Substitutions in an antibody Fv against a bacterial transcriptional repressor

The target, a bacterial transcriptional repressor (residues unprefixed): MTENIATSQLDPADLLRQAGLRVTAGRVAVIKHLQSNPHTNADNLLIHVRQEIGAMSRQAMYDALHALADAGVVRVAQLDQRSVLYEINHGDNHHHLVCRSCGQIEDVPCAIGHAPCLEPVIDHGFLVDEAEVIYRGTCASCLAAAK

The starting Fv (heavy chain H: and light chain L:, each numbered sequentially): VH: EVKLHQSGAELVNPGASVKISCKAPGYNFLMPKTEWVKQRPGHGLEWIGEIYPYDGYTNYNEKFKDKATFTADTSSNTAYMQLSSLTSDDSAVYYCAKGRTIYWGQGTTVTVSS VL: DIELTQSPSSMYASLGERVTITCKASQDIDNMLNWFQQKPGKSPKTLIYHATNLEDGVPSRFSGSGSGQDYSLIISSLEFEDMGIYYCLQYDDKPRTFGGGTKLELK

The predicted pose of the binder on its target:
């Protein structure tokens, strides 16, 4: 396996091959859309993929997303029980800001520029390669609307 | 190394149900699903099915569709398999697995008494 | 369902011997095959994933090869600790299916 550091920039078919996955039109379309549109839920993704390749069942969409997630091409961000969002796994250690009021999500890079940007005081013998932080609060739009 | 911890051995009566747990140390986006496998002496291994806890999606082997039910609790990173209407054929060791069956739990022995 | 046929079902081998176990799939599974070892009374331990990749912590004497329908697990120089049953598993299609196992015993 060569490298996955810049996975968001690779041709979707090449990403699939590097991950050991069969190349299919559905999988290519999912990757292509997510490369430009992070934090997309499955329903919105299905709408856009259908616009590009014509037909795709809901079952086929979930099968594609599951295969991509199983292989580490796509990352799942479950920011609450109702919100399952998908993004390309860039191999970077970034965090999320989540608005409690409207659900707006923003990416926040690690402060030190490499993973893990937060080290546990006790690692229990783990090789720690990632830290995930979710900041919850109120976005600027919702703050403005509360006036 | 992924350490999957399963609930302990069960001795149950025919017709009863049993629920087996599988606890992972935390959510790993590289291993989003949990799979379940049955092993009977002399019958090898059989895939029961899988659950993706984050969206609740399940796939069952047709052989086990009326036997097994998967649930999950994402807050505790625990997956569950319930086996219903137990018979002697259900006496087996049951494993959970993650990472496309790369990482295996320690197994849970279910014994259905006569 | 994809059938996996392992050969041999059992074998005896000497320490230091090169051992080859085969797994034939009923259709092309595109290297979506794992090998694992199970010792008596223990849970499975994965050796090889995606047909050829050695799992971390597994001795380098283990290797996997093959493509399409035909796959092999190779132990280059058998050691005492290698006794047990070896299984292949395909994950190309559902249901996931297993080979019948190969019991490896020392002479």
């Amino acid at each position: 396996m060569t490298e996955n550091i810049a996975t968001s920039q690779l041709d979707p078919a090449d990403l699939l091959r590097q991950a050991g996955l069969r190349v299919t039109a559905g999988r290519v379309a999912v990757i292509k859309h997510l490369q430009s549109n992070p934090h997309t839920n499955a329903d919105n993704l299905l709408i856009h993929v259908r616009q590009e390749i014509g037909a795709m069942s809901r079952q086929a969409m979930y099968d594609a997303l599951h295969a991509l997630a199983d292989a580490g091409v796509v990352r799942v961000a479950q920011l609450d029980q109702r919100s399952v969002l998908y993004e390309i796994n860039h191999g970077d250690n970034h965090h999320h800001l989540v608005c409690r009021s409207c659900g707006q999500i923003e990416d926040v890079p690690c402060a030190i520029g490499h993973a893990p940007c937060l080290e546990p005081v006790i690692d229990h013998g783990f090789l720690v390669d990632e830290a995930e932080v979710i900041y919850r609060g109120t976005c600027a739009s919702c703050l403005a609307a509360a006036k | 190394e992924v350490k999957l911890h399963q609930s302990g051995a069960e001795l149950v009566n025919p017709g009863a149900s049993v629920k087996i747990s599988c606890k992972a140390p935390g959510y790993n986006f590289l291993m989003p699903k949990t799979e379940w496998v049955k092993q009977r002496p002399g019958h090898g291994l059989e895939w029961i099915g899988e659950i993706y806890p984050y969206d609740g999606y399940t796939n069952y082997n047709e052989k086990f569709k009326d036997k097994a039910t998967f649930t999950a609790d994402t807050s505790s990173n625990t997956a569950y398999m319930q086996l219903s209407s137990l018979t002697s054929d259900d006496s087996a060791v049951y494993y959970c697995a993650k990472g496309r069956t790369i990482y295996w739990g320690q197994g849970t022995t279910v014994t259905v008494s006569s | 369902d994809i059938e996996l046929t392992q050969s041999p079902s059992s074998m005896y081998a000497s320490l230091g011997e090169r051992v080859t176990i085969t797994c034939k799939a009923s259709q092309d599974i595109d290297n979506m095959l794992n090998w694992f070892q199970q010792k008596p009374g223990k849970s499975p331990k994965t050796l090889i994933y995606h047909a050829t990749n050695l799992e971390d912590g597994v001795p380098s004497r283990f290797s996997g090869s093959g493509s399409g329908q035909d796959y092999s697990l190779i132990i280059s120089s058998l050691e005492f600790e290698d006794m047990g049953i070896y299984y292949c598993l395909q994950y190309d299609d559902k249901p996931r299916t297993f080979g019948g196992g190969t019991k490896l015993e020392l002479k």

All structures and outcomes here are computed, and none is measured at the bench.

Step 1. H:Tyr52 lies against target His66 and hydrogen-bonds to Asp70, while L:Glu55 has no stable contact. What does H:Tyr52→Trp/L:Glu55→Met do to the starting design? Result: The pair is predicted to impair binding, and no reliable pose emerges. The larger tryptophan ring may fit poorly against the target helix.

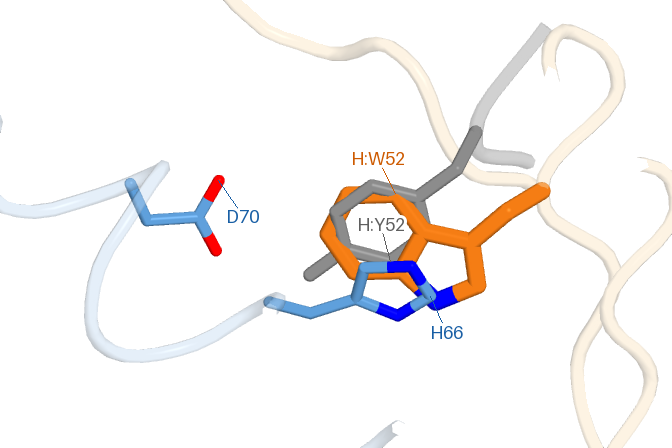
H:Tyr52→Trp beside His66 and Asp70, with the old side chain gray, the new one orange and target residues blue. Throughout, dashed lines are the polar contacts of just the one model drawn; the text goes by what most predictions agree on, which may be fewer bonds.

Step 2. H:Tyr27 grazes Val76, H:Tyr54 rests on Val76, Val84 and Tyr86, H:Asp55 hydrogen-bonds to His66, and L:Asp92 forms a salt bridge with Arg22. How does H:Tyr27→Val/H:Tyr54→Trp/H:Asp55→Lys/L:Asp92→Thr fare? Result: This set is predicted to impair binding, leaving the placement uncertain. Losing two acidic contacts is a plausible cause.

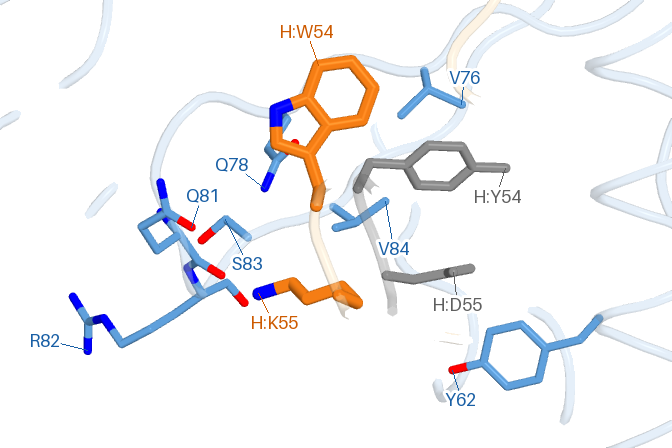
H:Tyr54→Trp/H:Asp55→Lys, overlaid on the earlier pose, near Tyr62, Val76 and Val84.

Step 3. H:Asp55 bonds to His66, and L:Ile29 brushes Arg22. What follows from H:Asp55→Glu/L:Ile29→Thr? Result: The substitutions are predicted to impair binding, and the new contacts are unresolved. Glutamate may overreach its partner, or threonine may unsettle CDR-L1.

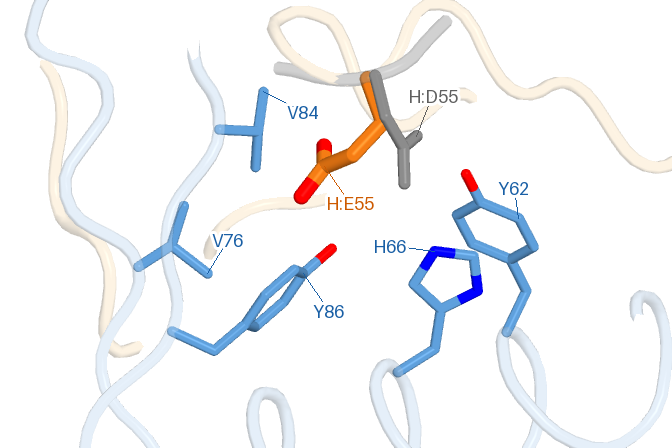
H:Asp55→Glu, overlaid on the earlier pose, near Tyr62, His66 and Tyr86.

Step 4. H:Leu30 lightly touches Ala69, Asp70, Gly72 and Asn89. H:Tyr52 meets the helix, H:Tyr54 the strands, and L:Asp92 Arg22. What about H:Leu30→Val/H:Tyr52→Arg/H:Tyr54→Pro/L:Asp92→Asn? Result: Together they are predicted to impair binding, with no dependable pose. Proline could distort CDR-H2, and asparagine cannot form a salt bridge, but neither is tested alone.

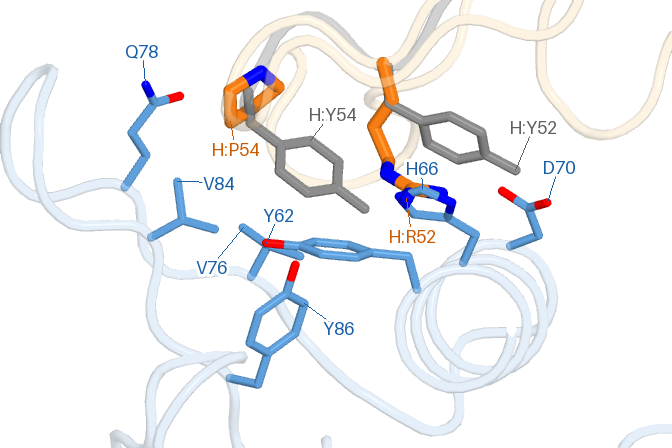
H:Tyr54→Pro/H:Tyr52→Arg, overlaid on the earlier pose, near His66, Asp70 and Val76.

Step 5. H:Phe29 sits against Arg75, Asn89 and Glu130, and H:Tyr52 against His66 and Asp70. H:Leu30 and L:Ile29 make only glancing contacts. What is the effect of H:Phe29→Trp/H:Leu30→Phe/H:Tyr52→Thr/L:Ile29→Val? Result: The variant is predicted to impair binding and cannot be placed with confidence. Crowding in CDR-H1 or loss of the ring at H:52 could be responsible.

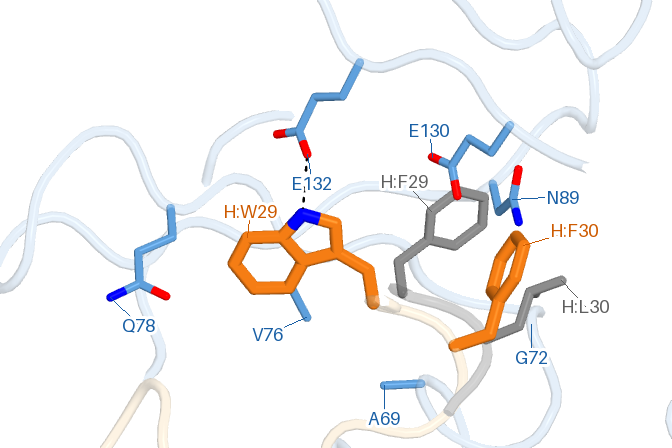
H:Phe29→Trp/H:Leu30→Phe near Ala69, Gly72, Asn89 and Glu130.

Step 6. H:Lys33 forms a salt bridge with Asp70, H:Arg100 lies along Asp70 and Ala71, and H:Tyr52 and H:Tyr54 cover helix and strands. Where does H:Lys33→Arg/H:Tyr52→Gln/H:Tyr54→Lys/H:Arg100→Tyr lead? Result: It is predicted to impair binding, and the pose is in doubt. Replacing three of Asp70's partners at once may be too disruptive.

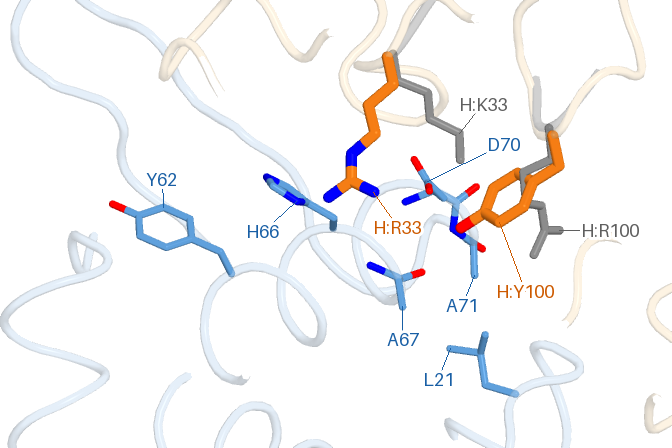
H:Arg100→Tyr/H:Lys33→Arg, overlaid on the earlier pose, near His66, Asp70 and Ala71.

Step 7. H:Tyr52 hydrogen-bonds to Asp70, and H:Tyr54 covers Val76, Val84 and Tyr86. What happens with H:Tyr52→Phe/H:Tyr54→Ala? Result: Trimming both is predicted to impair binding, and no trustworthy pose remains. In this background, nothing seems to compensate for the missing hydroxyl and ring.

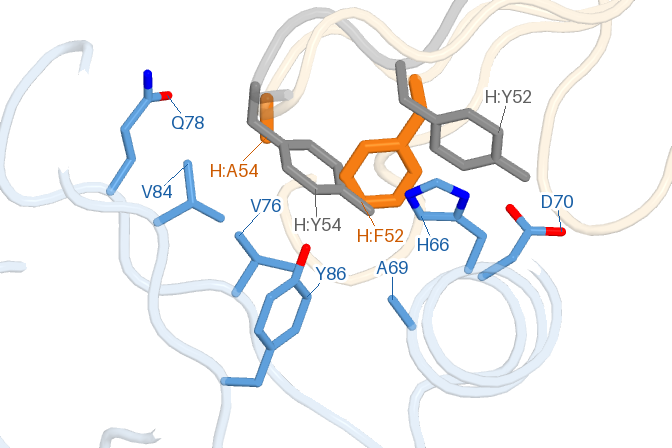
H:Tyr54→Ala/H:Tyr52→Phe near His66, Asp70, Val76 and Tyr86.

Step 8. H:Tyr54 rests on Val76, Val84 and Tyr86. What does H:Tyr54→Lys do alone? Result: Predicted binding is essentially unchanged. The lysine lies against Val76 and Gln78, H:Asp55 gains a hydrogen bond to Tyr86, and H:Arg100 leaves Ala71. A ring appears dispensable at H:54. The starting design remains the running best.

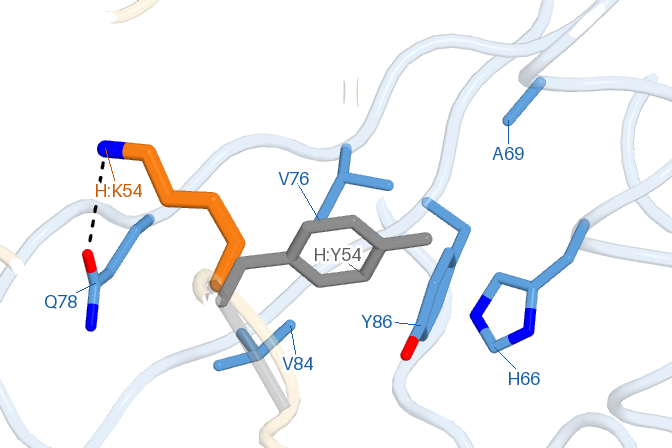
H:Tyr54→Lys near Val76, Gln78, Val84 and Tyr86.

Step 9. H:Asp55 hydrogen-bonds to His66. How does H:Asp55→Asn fare? Result: This single substitution is predicted to impair binding, and the complex no longer models reliably. Asparagine is about the same size, so the carboxylate itself probably matters, through its charge or its two hydrogen-bond acceptors.

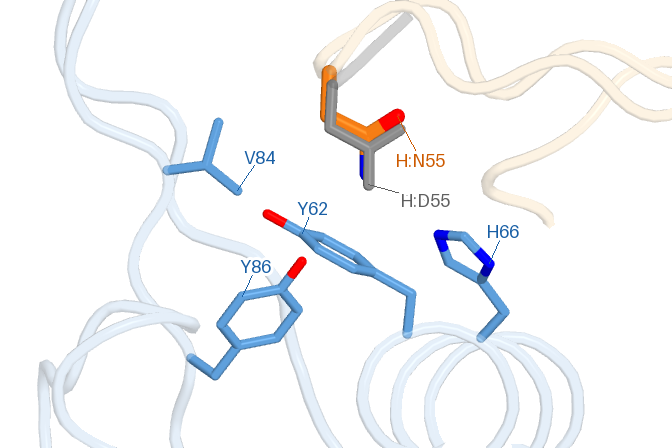
H:Asp55→Asn, overlaid on the earlier pose, near Tyr62, His66 and Tyr86.

Step 10. L:Lys94, in CDR-L3, has no lasting contact with the target. What comes of L:Lys94→Arg? Result: Arginine is predicted to improve binding, and this variant becomes the running best. The new side chain just reaches Asp63. Its longer reach probably brings positive charge nearer that acid, though so faint a contact is only a partial explanation.

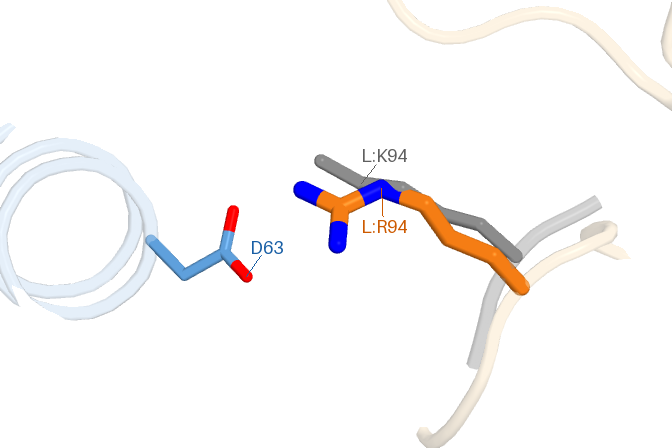
L:Lys94→Arg beside Asp63.

Step 11. H:Pro32 sits against Ala69 and Asp70, and L:Asp28 makes a backbone hydrogen bond to Arg22. What does H:Pro32→Gly/L:Asp28→His do to the running best? Result: The pair is predicted to impair binding severely, with no credible pose. Glycine offers no side chain to the helix, and histidine removes a negative charge near Arg22; either could contribute.

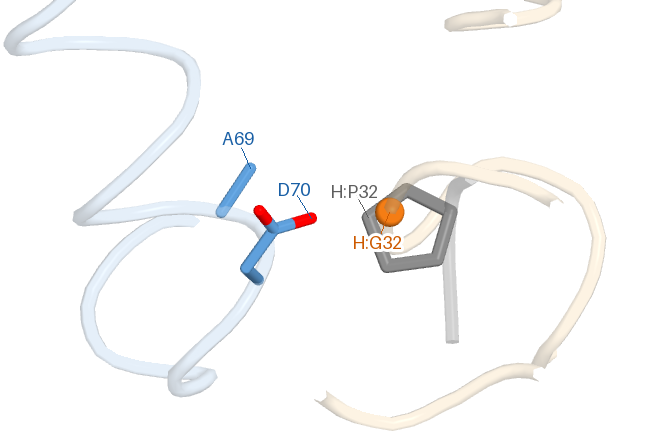
H:Pro32→Gly beside Ala69 and Asp70.

Step 12. H:Pro32 touches Ala69 and Asp70, H:Tyr52 His66 and Asp70, H:Tyr54 Val76, Val84 and Tyr86, and L:Met32 Leu21. What about H:Pro32→Lys/H:Tyr52→Phe/H:Tyr54→Ala/L:Met32→Gln? Result: The combination is predicted to improve binding, and all four substitutions are kept. H:Lys32 lies along Asp70 and hydrogen-bonds to its backbone, while L:Gln32 bonds to the backbone of Gly20. H:Phe52 nestles among His66, Ala69 and Val76, and H:Ala54 touches Val76. H:Met31 gains Arg75 and Val76, and H:Lys33 gains His66 but loses its salt bridge; H:Phe29 leaves Arg75. The new backbone bonds may explain why the pair from step 7 is now accommodated, though L:Arg94 is also present and no substitution can be credited alone.

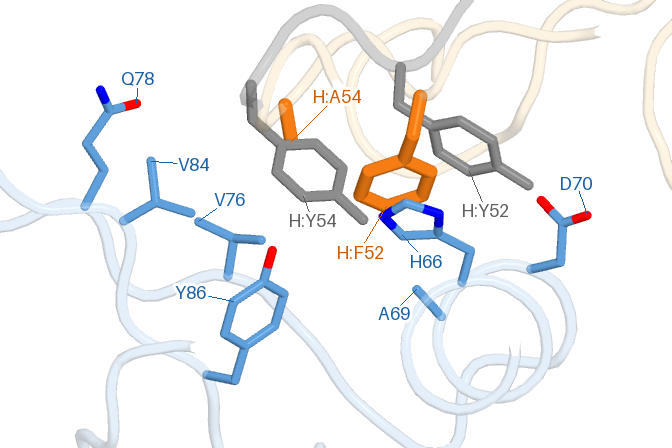
H:Tyr54→Ala/H:Tyr52→Phe near His66, Ala69, Asp70 and Val76.

Step 13. L:Glu55, in CDR-L2, makes no steady contact. What is the effect of L:Glu55→Met alone? Result: Predicted binding stays about level, so the running best stands. Methionine also stays clear of the target. Elsewhere, H:Lys33 regains its salt bridge and H:Asp55 meets Tyr62, while L:Asp28 loses a salt bridge to Arg22 and L:Arg94 leaves Asp63. These shifts may cancel out.

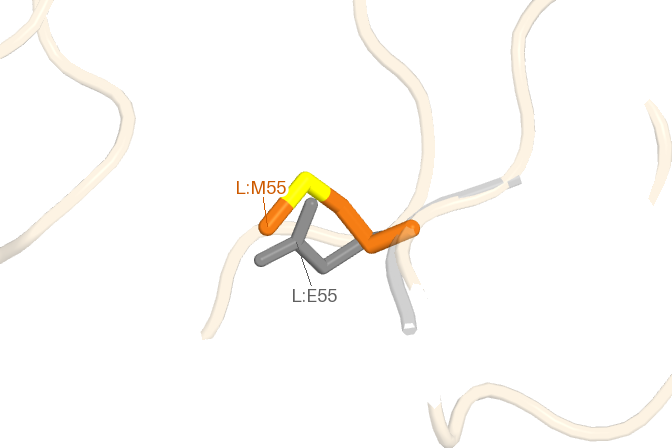
L:Glu55→Met, with the old binder overlaid on the new pose and no target residue close enough to draw.

Step 14. H:Met31 lies against Arg75 and Val76, and L:Glu55 remains out of contact. How does H:Met31→Asn/L:Glu55→Met fare? Result: These two are predicted to improve binding, giving a new running best. H:Asn31 keeps Arg75 and hydrogen-bonds to the backbone of Val76, while L:Met55 has no steady partner. H:Lys32 adds a bond to the Ala69 backbone, and H:Lys33 recovers its salt bridge. H:Asp55 trades packing on His66 and Val84 for Tyr62, and L:Asp28 loses its salt bridge. Since L:Glu55→Met alone changes little, asparagine probably supplies the gain, its amide suiting the exposed backbone of a strand.

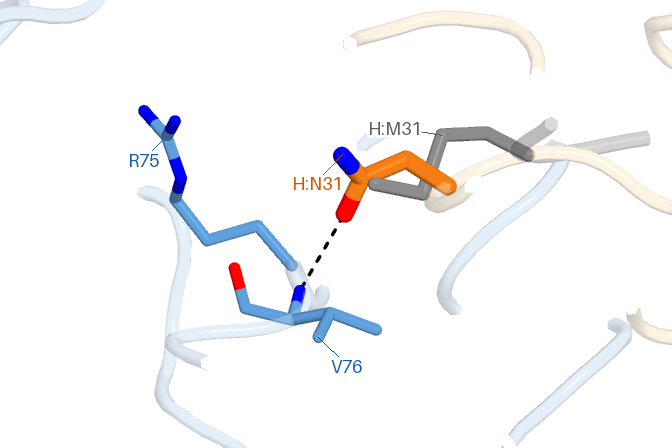
H:Met31→Asn beside Arg75 and Val76.

Step 15. H:Phe52 sits among His66, Ala69 and Val76. What follows from H:Phe52→Ile? Result: Isoleucine is predicted to impair binding sharply, and no convincing pose is found. Being hydrophobic is apparently not enough: a branched side chain probably cannot replace a flat ring between helix and strand.

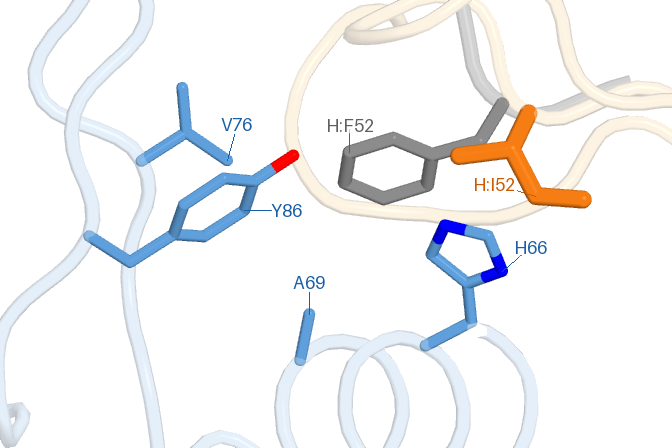
H:Phe52→Ile near His66, Ala69, Val76 and Tyr86.

Step 16. H:Asn31 bonds to the Val76 backbone, H:Asp55 to His66 and Tyr86, and L:His50 to the Gly20 backbone, while L:Asp92 pairs with Arg22. What does H:Asn31→Val/H:Asp55→Thr/L:His50→Gln/L:Asp92→Gln do? Result: The set is predicted to impair binding greatly, and its placement is unreliable. Disturbing four polar contacts together is the likely reason, with the share of each unknown.

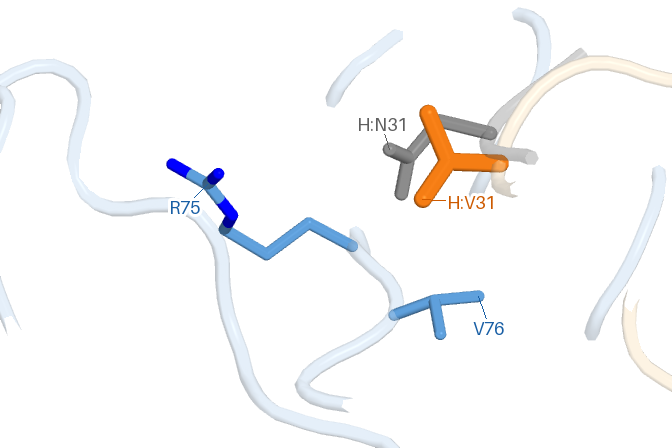
H:Asn31→Val, overlaid on the earlier pose, near Arg75 and Val76.

The best design comes from step 14 and carries H:Met31→Asn/H:Pro32→Lys/H:Tyr52→Phe/H:Tyr54→Ala/L:Met32→Gln/L:Glu55→Met/L:Lys94→Arg. It is predicted to bind far better than the start, with a confidently modelled interface.

Its sequence: VH: EVKLHQSGAELVNPGASVKISCKAPGYNFLNKKTEWVKQRPGHGLEWIGEIFPADGYTNYNEKFKDKATFTADTSSNTAYMQLSSLTSDDSAVYYCAKGRTIYWGQGTTVTVSS VL: DIELTQSPSSMYASLGERVTITCKASQDIDNQLNWFQQKPGKSPKTLIYHATNLMDGVPSRFSGSGSGQDYSLIISSLEFEDMGIYYCLQYDDRPRTFGGGTKLELK

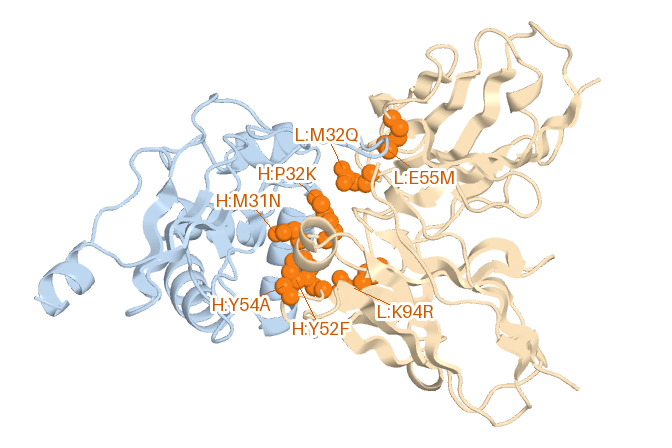
The whole final complex, with the target pale blue, the binder pale orange and side chains that differ from the start as orange spheres.

The predictions favor a binder that grips the target helix from Gln59 to Ala71 and matches its charges: H:Lys32, H:Lys33 and H:Arg100 around Asp70, and L:Arg94 opposite Asp63. They favor a six-membered aromatic ring at H:52, aspartate at H:55 for His66 and Tyr86, and an acid at L:92 for Arg22, although that acid is never replaced alone. H:Tyr57, untested, covers Gln59, Tyr62 and His66. Polar side chains that reach target backbone also feature: H:Asn31 at Val76, and L:Gln32 and L:His50 at Gly20.

H:54 and L:55 appear more tolerant. The predictions argue against isoleucine at H:52 and asparagine at H:55 and, less directly, against tryptophan at H:52, glycine at H:32 and removing several polar contacts at once.